Mutations in a nanobody designed against a carrier domain-containing protein

The target is a carrier domain-containing protein from Actinomycetes.

Target sequence: MSENDRVLVDALTDLVRRTAYQICGEQPGVPQPEQLSDLDSFSVVQVLLELEKSTELMLLEELGSFRGSTFEELAENIVEIARDRNATPELAGRVRDLASSDQAPSA

Starting nanobody, numbered sequentially along the chain: EVQLQESGGGLVQAGGSLRLSCAASGRTSSIYVMGWFRQAPGKEREFVAEITWSDGSTYYADSVKGRFTISRDNAKNTVYLQMNSLKPEDTAVYYCAALDDNGIFFDYWGQGTQVTVSS

Co-folded model of the target and the binder:
Amino acid sequence: MSENDRVLVDALTDLVRRTAYQICGEQPGVPQPEQLSDLDSFSVVQVLLELEKSTELMLLEELGSFRGSTFEELAENIVEIARDRNATPELAGRVRDLASSDQAPSA
Amino acid sequence: EVQLQESGGGLVQAGGSLRLSCAASGRTSSIYVMGWFRQAPGKEREFVAEITWSDGSTYYADSVKGRFTISRDNAKNTVYLQMNSLKPEDTAVYYCAALDDNGIFFDYWGQGTQVTVSS
């Protein structure tokens, strides 16, 4: 794995984690997850749909064989999907743009 | 492997009803959740409803609550989506999906069935 790929995986891991925190935080009584496998099936679906919007990849269809349990493992698989589609530069740009816009909340 | 086959789609007038069916075959003993998604042309795919196989728990998208009902027949390995009070914005290809008990994501998808609601 190249150094650029590691940077992308790390940024995507943060995006995945923040998305999972948001989805769970919107649900009364649902604890903040420590890892992806802590989410119930409904929450996982919501996370994936939100990530499809952010990454413009067809994650629900492409991740059918995914067996990981952590946010990083999911991020690694998303990078692999982008690589297979020759879309890694586009993904990196989207993740960078989201990090600069989403991470600057006033409240 | 699990294979999913949808049926029951078609053309219906607004206010009407349709019932979709999804029959599962193959290694069905591992199914944990079954659900329905839909995608209209040029739009992102959206969640519609799901049912947990073991206890029958259901979840619905806000856009369909009160109008759609998901149910199951475990003996037939079949899930149903009863769609009432249909609106033109319900027009989409509806996909059945199944979640394996050793996975986190929906592993299996049907080919989809077209639902068209005319005004």
């Amino acid at each position: 794995m190249s150094e650029n790929d590691r940077v992308l995986v790390d940024a995507l891991t943060d995006l995945v984690r923040r998305t999972a925190y948001q989805i769970c935080g919107e649900q009364p009584g649902v604890p903040q997850p420590e890892q992806l496998s802590d989410l119930d099936s409904f929450s996982v679906v919501q996370v994936l749909l939100e990530l499809e919007k952010s990454t413009e990849l067809m994650l629900l269809e492409e991740l059918g064989s995914f067996r990981g349990s952590t946010f990083e493992e999911l991020a690694e698989n998303i990078v692999e999907i982008a690589r297979d589609r020759n879309a890694t530069p586009e993904l990196a740009g989207r993740v960078r743009d989201l990090a600069s816009s989403d991470q600057a909340p006033s409240a | 492997e699990v294979q999913l086959q949808e049926s029951g789609g078609g053309l219906v007038q607004a206010g009407g009803s349709l019932r979709l069916s999804c029959a599962a075959s193959g290694r069905t003993s591992s199914i944990y959740v079954m659900g329905w998604f839909r995608q209209a042309p040029g739009k992102e795919r959206e969640f519609v409803a799901e049912i947990t196989w073991s206890d029958g728990s259901t979840y619905y998208a806000d856009s369909v609550k009160g109008r759609f009902t998901i149910s199951r027949d475990n003996a037939k390995n079949t899930v149903y989506l009863q769609m009432n009070s249909l609106k033109p914005e319900d027009t989409a290809v509806y996909y059945c999906a199944a979640l394996d008990d050793n996975g986190i994501f929906f592993d299996y998808w049907g080919q989809g069935t077209q639902v068209t609601v005319s005004s």

All structures and binding outcomes described here are computed predictions, not measurements.

The first variant changes the binder's aspartate 107 to lysine. In the starting design, which is the current lead, this CDR3 aspartate rests against target Gly64 and forms a salt bridge with target Arg67. Compared with the lead, the variant shows a loss of predicted affinity. It has no reliable pose, but a positive charge beside an arginine probably turns attraction into repulsion.

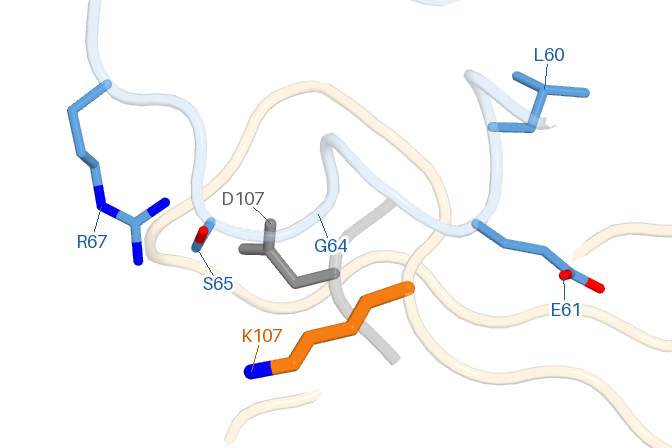
Aspartate 107 to lysine near target Gly64 and Arg67, with the old side chain gray, the new one orange and target residues blue. Here and below, any dashes link polar atoms that lie close in one sampled model; the text counts only contacts that most of the models share.

The next variant combines glutamate 50 to valine with aspartate 107 to glutamine. Glu50, in CDR2, hydrogen bonds to target Ser41, while Asp107 pairs with target Arg67. With these mutations, the binder's modelled hold loosens greatly, and its placement is uncertain. Valine cannot make the hydrogen bond and glutamine cannot make the salt bridge, but their effects are not separated here.

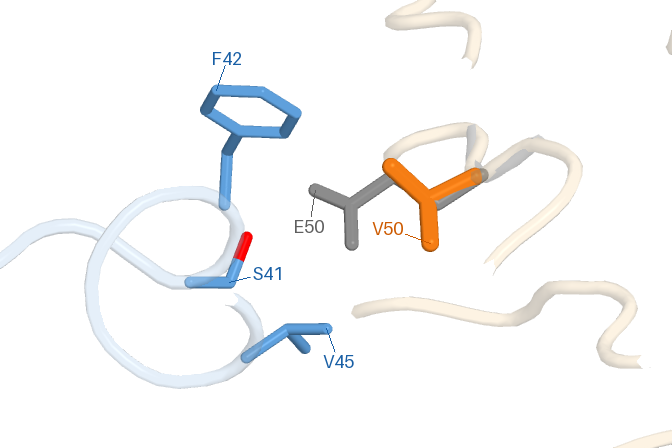
Glutamate 50 to valine, overlaid on the lead's pose, with target Ser41, Phe42 and Val45.

The same partners of target Ser41 and Arg67 change again, glutamate 50 to leucine and aspartate 107 to tyrosine. The predicted effect on binding is unfavorable. No dependable complex emerges, though the exchange of either acid for an uncharged, more hydrophobic side chain could be responsible.

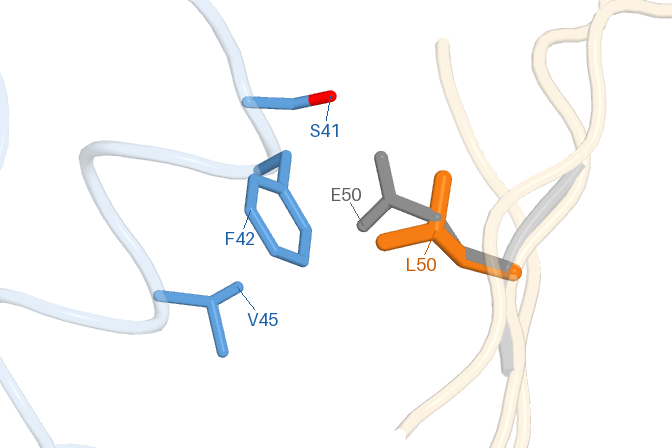
Glutamate 50 to leucine, overlaid on the lead's pose, with target Ser41, Phe42 and Val45.

Phenylalanine 105 to leucine alters a CDR3 residue that sits in a hydrophobic patch formed by target Leu36, Val44, Leu48, Leu63, Phe66 and Leu74. This binder is expected to stick less well than the current lead. Leucine's contacts cannot be assigned; it keeps the nonpolar character, so its shape may fit the patch less well in this loop.

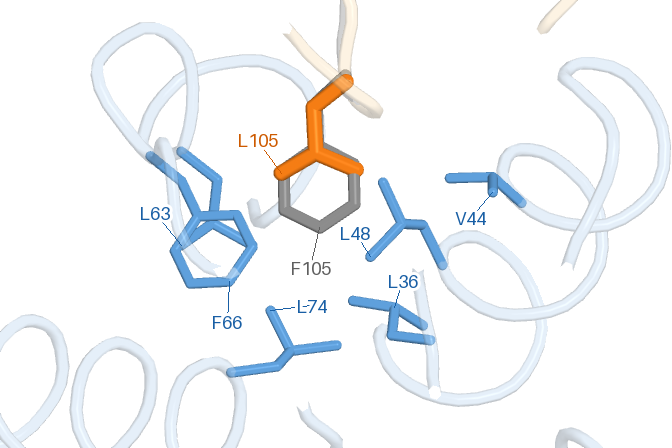
Phenylalanine 105 to leucine among target Leu36, Val44, Leu48, Leu63, Phe66 and Leu74.

Glutamate 50 to glutamine and phenylalanine 105 to tyrosine together alter the bond to target Ser41 and the ring in the hydrophobic patch. Relative to the current lead, predicted affinity falls sharply, and the pose is unresolved. Both mutations nearly preserve shape, so the lost charge at 50 or a hydroxyl among nonpolar residues may be the cause.

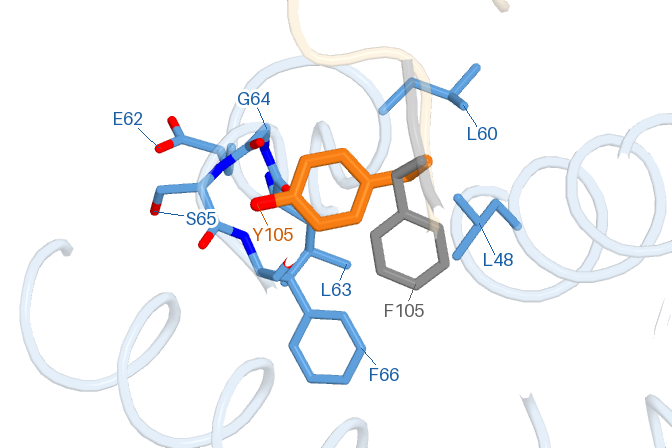
Phenylalanine 105 to tyrosine, overlaid on the lead's pose, near target Leu48, Leu63 and Phe66.

Another variant takes isoleucine 104 to phenylalanine and phenylalanine 105 to alanine. In the lead, Ile104 touches target Ser37 and Val44, beside the patch occupied by Phe105. The binder's computed grip weakens, with no trustworthy placement. One reading is that a ring one position earlier in CDR3 cannot replace the packing removed at 105.

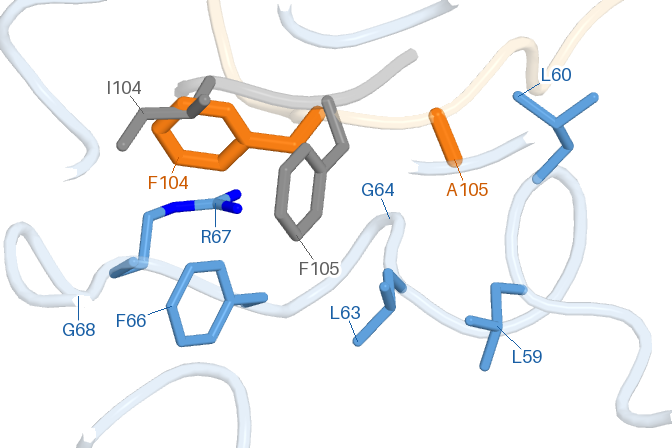
Isoleucine 104 to phenylalanine and phenylalanine 105 to alanine, near target Leu60, Leu63 and Phe66.

Phenylalanine 105 to leucine returns alongside phenylalanine 106 to alanine. The first ring occupies the hydrophobic patch, and the second lies against target Val45. The pair is predicted to be unfavorable for binding, and the new contacts are unknown. Because Leu105 alone is already unfavorable, this says little about Phe106.

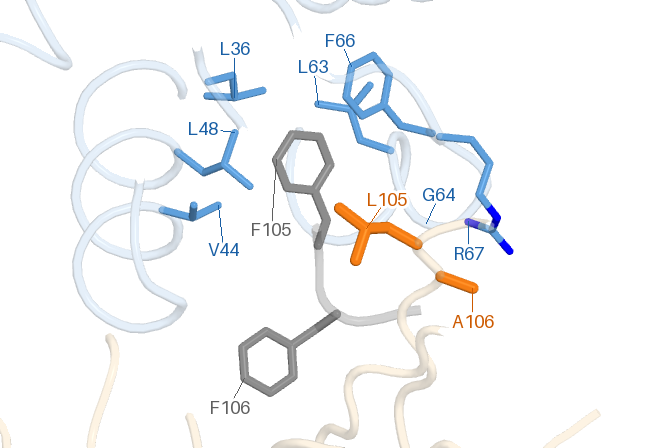
Phenylalanine 105 to leucine and phenylalanine 106 to alanine, overlaid on the lead's pose, near target Val44, Leu48 and Phe66.

Aspartate 107 to tyrosine, now alone, replaces the side chain that meets target Gly64 and Arg67. The variant is predicted to adhere less well than the current lead. Its geometry is uncertain, but the bulky ring presumably offers nothing that makes up for the salt bridge.

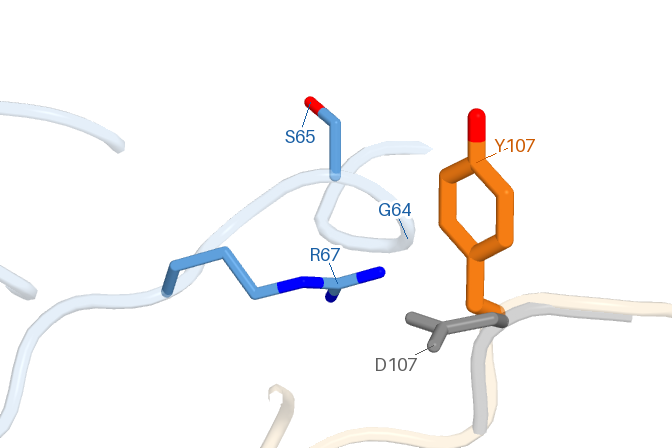
Aspartate 107 to tyrosine beside target Gly64, Ser65 and Arg67.

Tyrosine 59 to asparagine is paired with leucine 99 to phenylalanine. Tyr59 in CDR2 leans on target Phe42, while Leu99 in CDR3 only grazes target Ser41. Against the current lead, this binder shows a large loss of computed affinity and no clear pose. Lost aromatic packing or crowding near target Ser41 could each contribute.

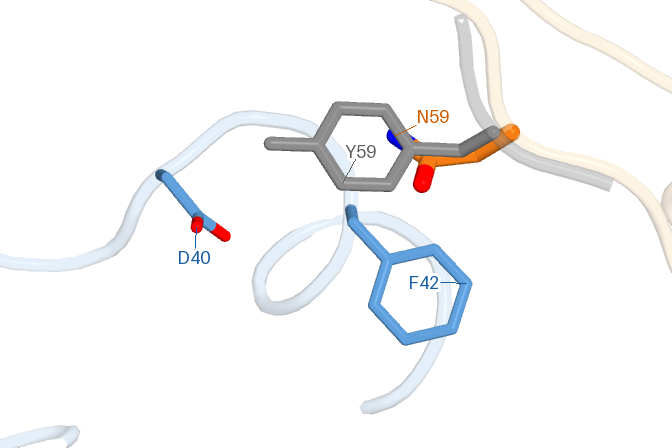
Tyrosine 59 to asparagine beside target Asp40 and Phe42.

Aspartate 107 to leucine puts a nonpolar side chain of similar shape at the contact with target Gly64 and Arg67. The predicted hold loosens greatly. Although no contacts can be read with confidence, leucine has no polar group to offer the arginine, which may explain the result.

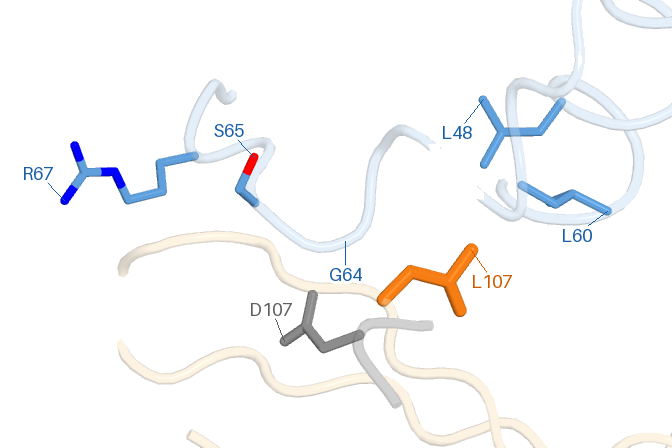
Aspartate 107 to leucine near target Leu60, Gly64 and Arg67.

The next variant joins phenylalanine 105 to isoleucine with aspartate 107 to glutamine, replacing both the ring in the hydrophobic patch and the charged partner of target Arg67. The predicted effect is strongly favorable, and this becomes the current lead, with both mutations carried forward.

Ile105 contacts target Leu48, Leu63 and Phe66, a narrower footprint than the ring had, and Gln107 lies against target Gly64 and Arg67. Elsewhere, binder Arg45 loses its salt bridge to target Glu52, and binder Ile104 leaves target Val44. The contacts alone do not explain the gain. The rigid, beta-branched isoleucine and the longer, neutral glutamine may seat CDR3 better, but neither can be credited separately.

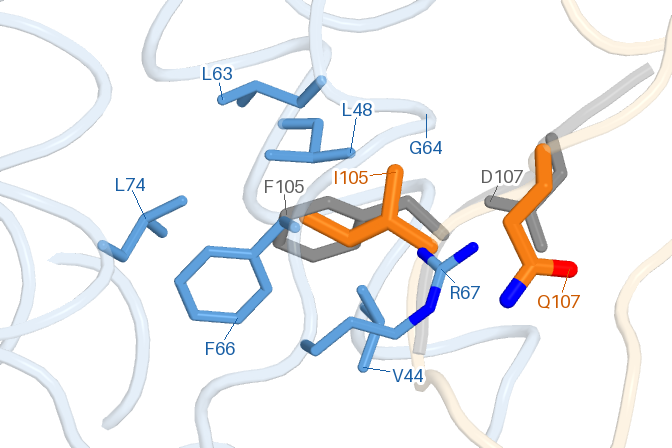
Phenylalanine 105 to isoleucine and aspartate 107 to glutamine, with target Leu48, Leu63, Gly64, Phe66 and Arg67.

On this lead, glutamate 50 to glutamine is combined with isoleucine 105 to valine. Glu50 now nestles against target Ser41 and Phe42, hydrogen bonding to the serine and to the phenylalanine's backbone, while Ile105 meets target Leu48, Leu63 and Phe66. The variant is expected to stick far less well than the lead and cannot be placed reliably. An amide may accept those hydrogen bonds less well than a carboxylate, or valine may be too short.

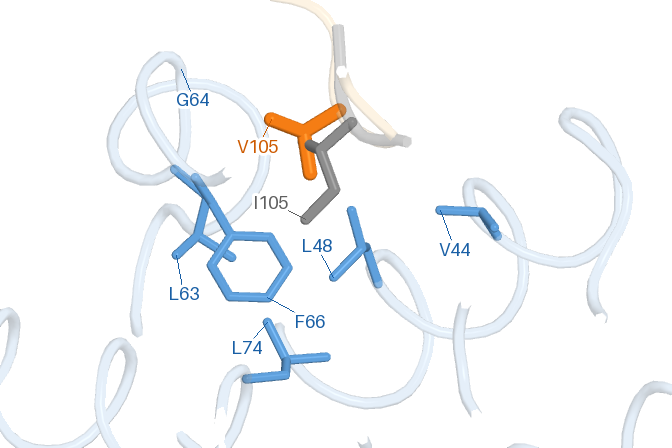
Isoleucine 105 to valine among target Leu48, Leu63 and Phe66.

Tyrosine 59 to leucine changes a residue that, in the current lead, hydrogen bonds to target Asp40 and rests on target Phe42. By comparison, the variant shows a steep drop in predicted affinity, with no settled pose. Leucine lacks both ring and hydroxyl, which suggests that hydrophobicity alone is not enough here.

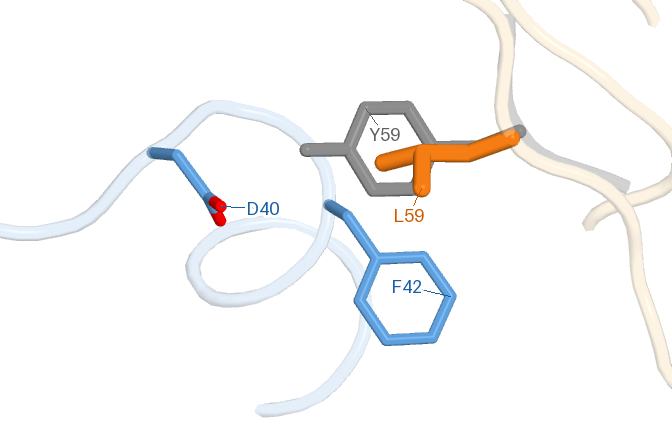
Tyrosine 59 to leucine beside target Asp40 and Phe42.

Isoleucine 104 to histidine alters a side chain that now touches target Leu36, Ser37 and Phe66. With histidine, the modelled hold becomes much looser. The new contacts are uncertain, but a flat, polar imidazole probably suits this largely nonpolar surface poorly.

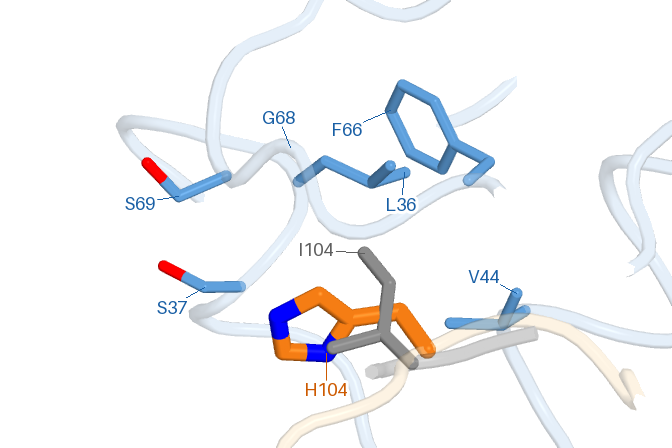
Isoleucine 104 to histidine near target Leu36, Ser37 and Phe66.

Isoleucine 105 to alanine and glutamine 107 to aspartate shorten the side chain facing target Leu48, Leu63 and Phe66 and restore the original acid beside target Gly64 and Arg67. The computed effect on binding is unfavorable. Ala105 reaches only target Leu60 and Leu63, and Asp107 touches target Gly64 without recovering its salt bridge.

Binder Ile104 shifts from target Leu36 to Val44, while binder Glu44 and Arg45 regain target Lys53 and Glu52, respectively. Those framework contacts apparently do not offset the changes around CDR3, though either mutation could account for the loss.

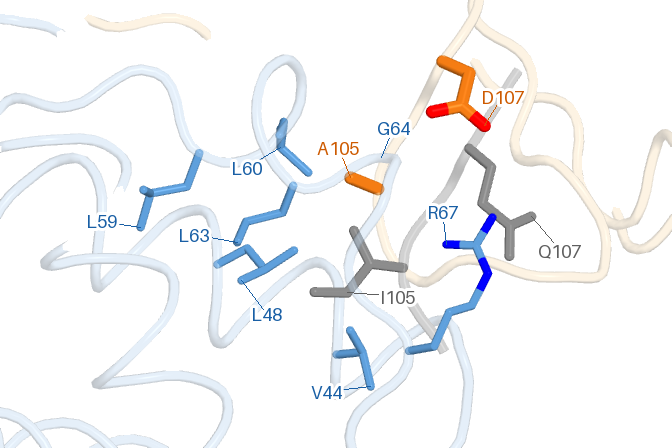
Isoleucine 105 to alanine and glutamine 107 to aspartate, with target Leu48, Leu60, Leu63, Gly64 and Arg67.

Glutamate 50 to valine, this time alone, replaces the hydrogen-bonding partner of target Ser41 and the Phe42 backbone. This binder is predicted to stick far less well than the current lead. It adopts a different pose, in which Val50 merely brushes target Leu60. The glutamate's hydrogen bonds therefore seem to help set the nanobody's orientation.

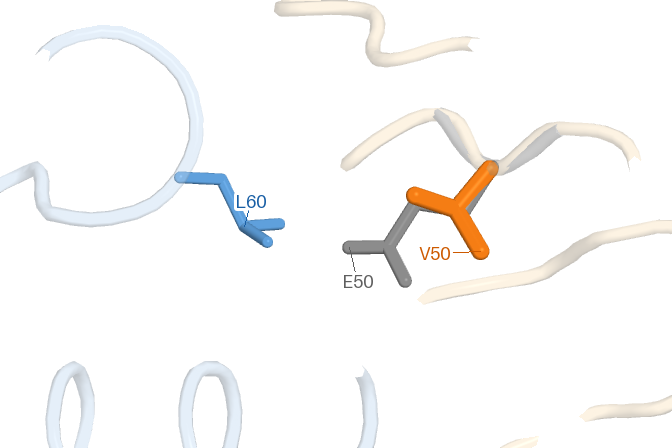
Glutamate 50 to valine near target Leu60, with the lead overlaid on the variant's pose.

Asparagine 102 to serine changes a CDR3 residue in only glancing contact with target Arg67. Compared with the current lead, the variant shows a gain in predicted affinity and takes its place. Ser102 is just as marginal a neighbor of that arginine, so the contacts do not explain the improvement. An effect on loop conformation is possible.

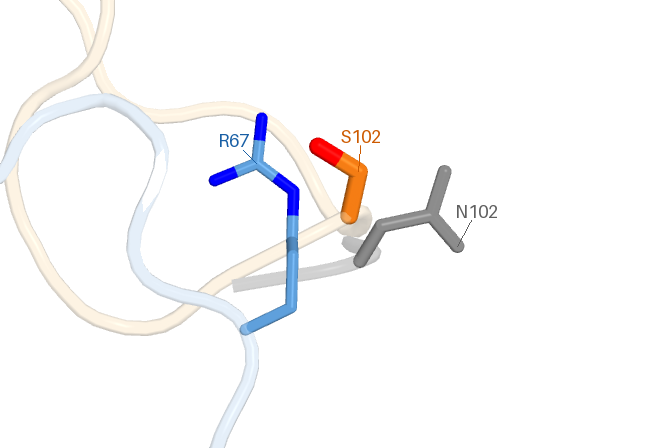
Asparagine 102 to serine beside target Arg67.

Glutamate 50 to serine puts a short polar side chain where the acid hydrogen bonds to target Ser41 and the Phe42 backbone. The predicted hold loosens greatly, and no convincing pose remains. Serine can form hydrogen bonds, but probably lacks the reach or charge that this site favors.

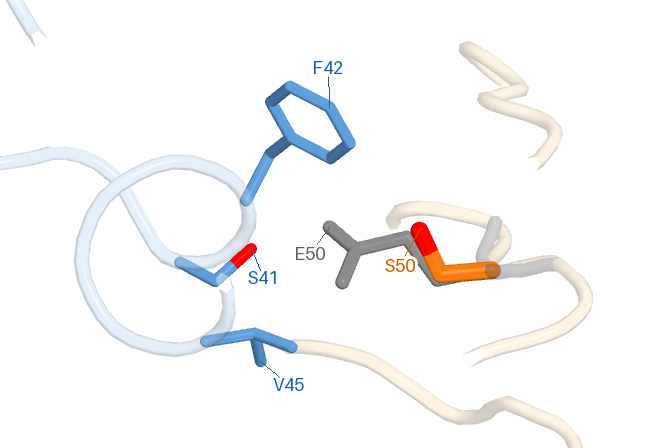
Glutamate 50 to serine, overlaid on the lead's pose, with target Ser41, Phe42 and Val45.

The best design overall carries asparagine 102 to serine, phenylalanine 105 to isoleucine and aspartate 107 to glutamine. It is predicted to bind far better than the starting nanobody, and its interface is modelled with confidence.

Final sequence: EVQLQESGGGLVQAGGSLRLSCAASGRTSSIYVMGWFRQAPGKEREFVAEITWSDGSTYYADSVKGRFTISRDNAKNTVYLQMNSLKPEDTAVYYCAALDDSGIIFQYWGQGTQVTVSS

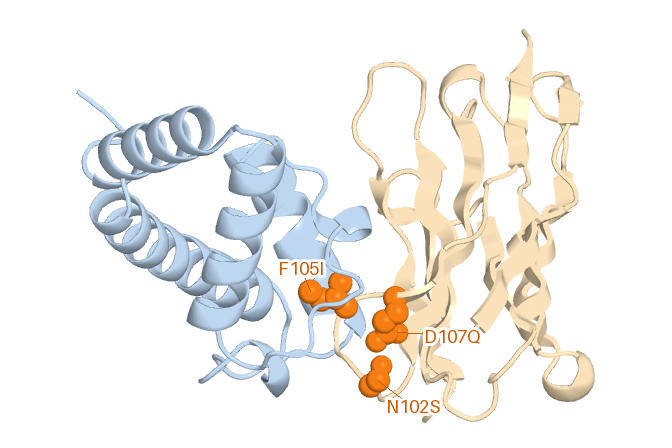
The whole final complex, with the target pale blue, the binder pale orange and the mutated side chains Ser102, Ile105 and Gln107 as orange spheres.

The predictions favor a binder that combines a polar anchor with well-fitted hydrophobic packing. The anchor is Glu50, hydrogen bonded to target Ser41 and the Phe42 backbone, with aromatic Tyr59 resting on that same phenylalanine. Every variant that replaces either fares worse. In CDR3, they favor nonpolar Ile104 against target Leu36, Ser37 and Phe66, and the pairing of Ile105 on target Leu48, Leu63 and Phe66 with neutral, polar Gln107. Serine is preferred to asparagine at 102, although neither 102 nor 107 is among the final design's main contacts.

Binder Phe37, Phe47, Phe106 and Trp109 together cover target Phe42, Val45 and Leu60, and binder Arg45 forms a salt bridge with target Glu61. None is mutated alone, so the case for keeping them rests on the modelled structure. The predictions argue against valine or serine at 50, leucine at 59 and histidine at 104, and, in the starting background, against leucine at 105 and lysine, tyrosine or leucine at 107. They also caution against judging a design by its salt bridges or the breadth of one side chain's contacts, since the largest predicted gain gives up some of both.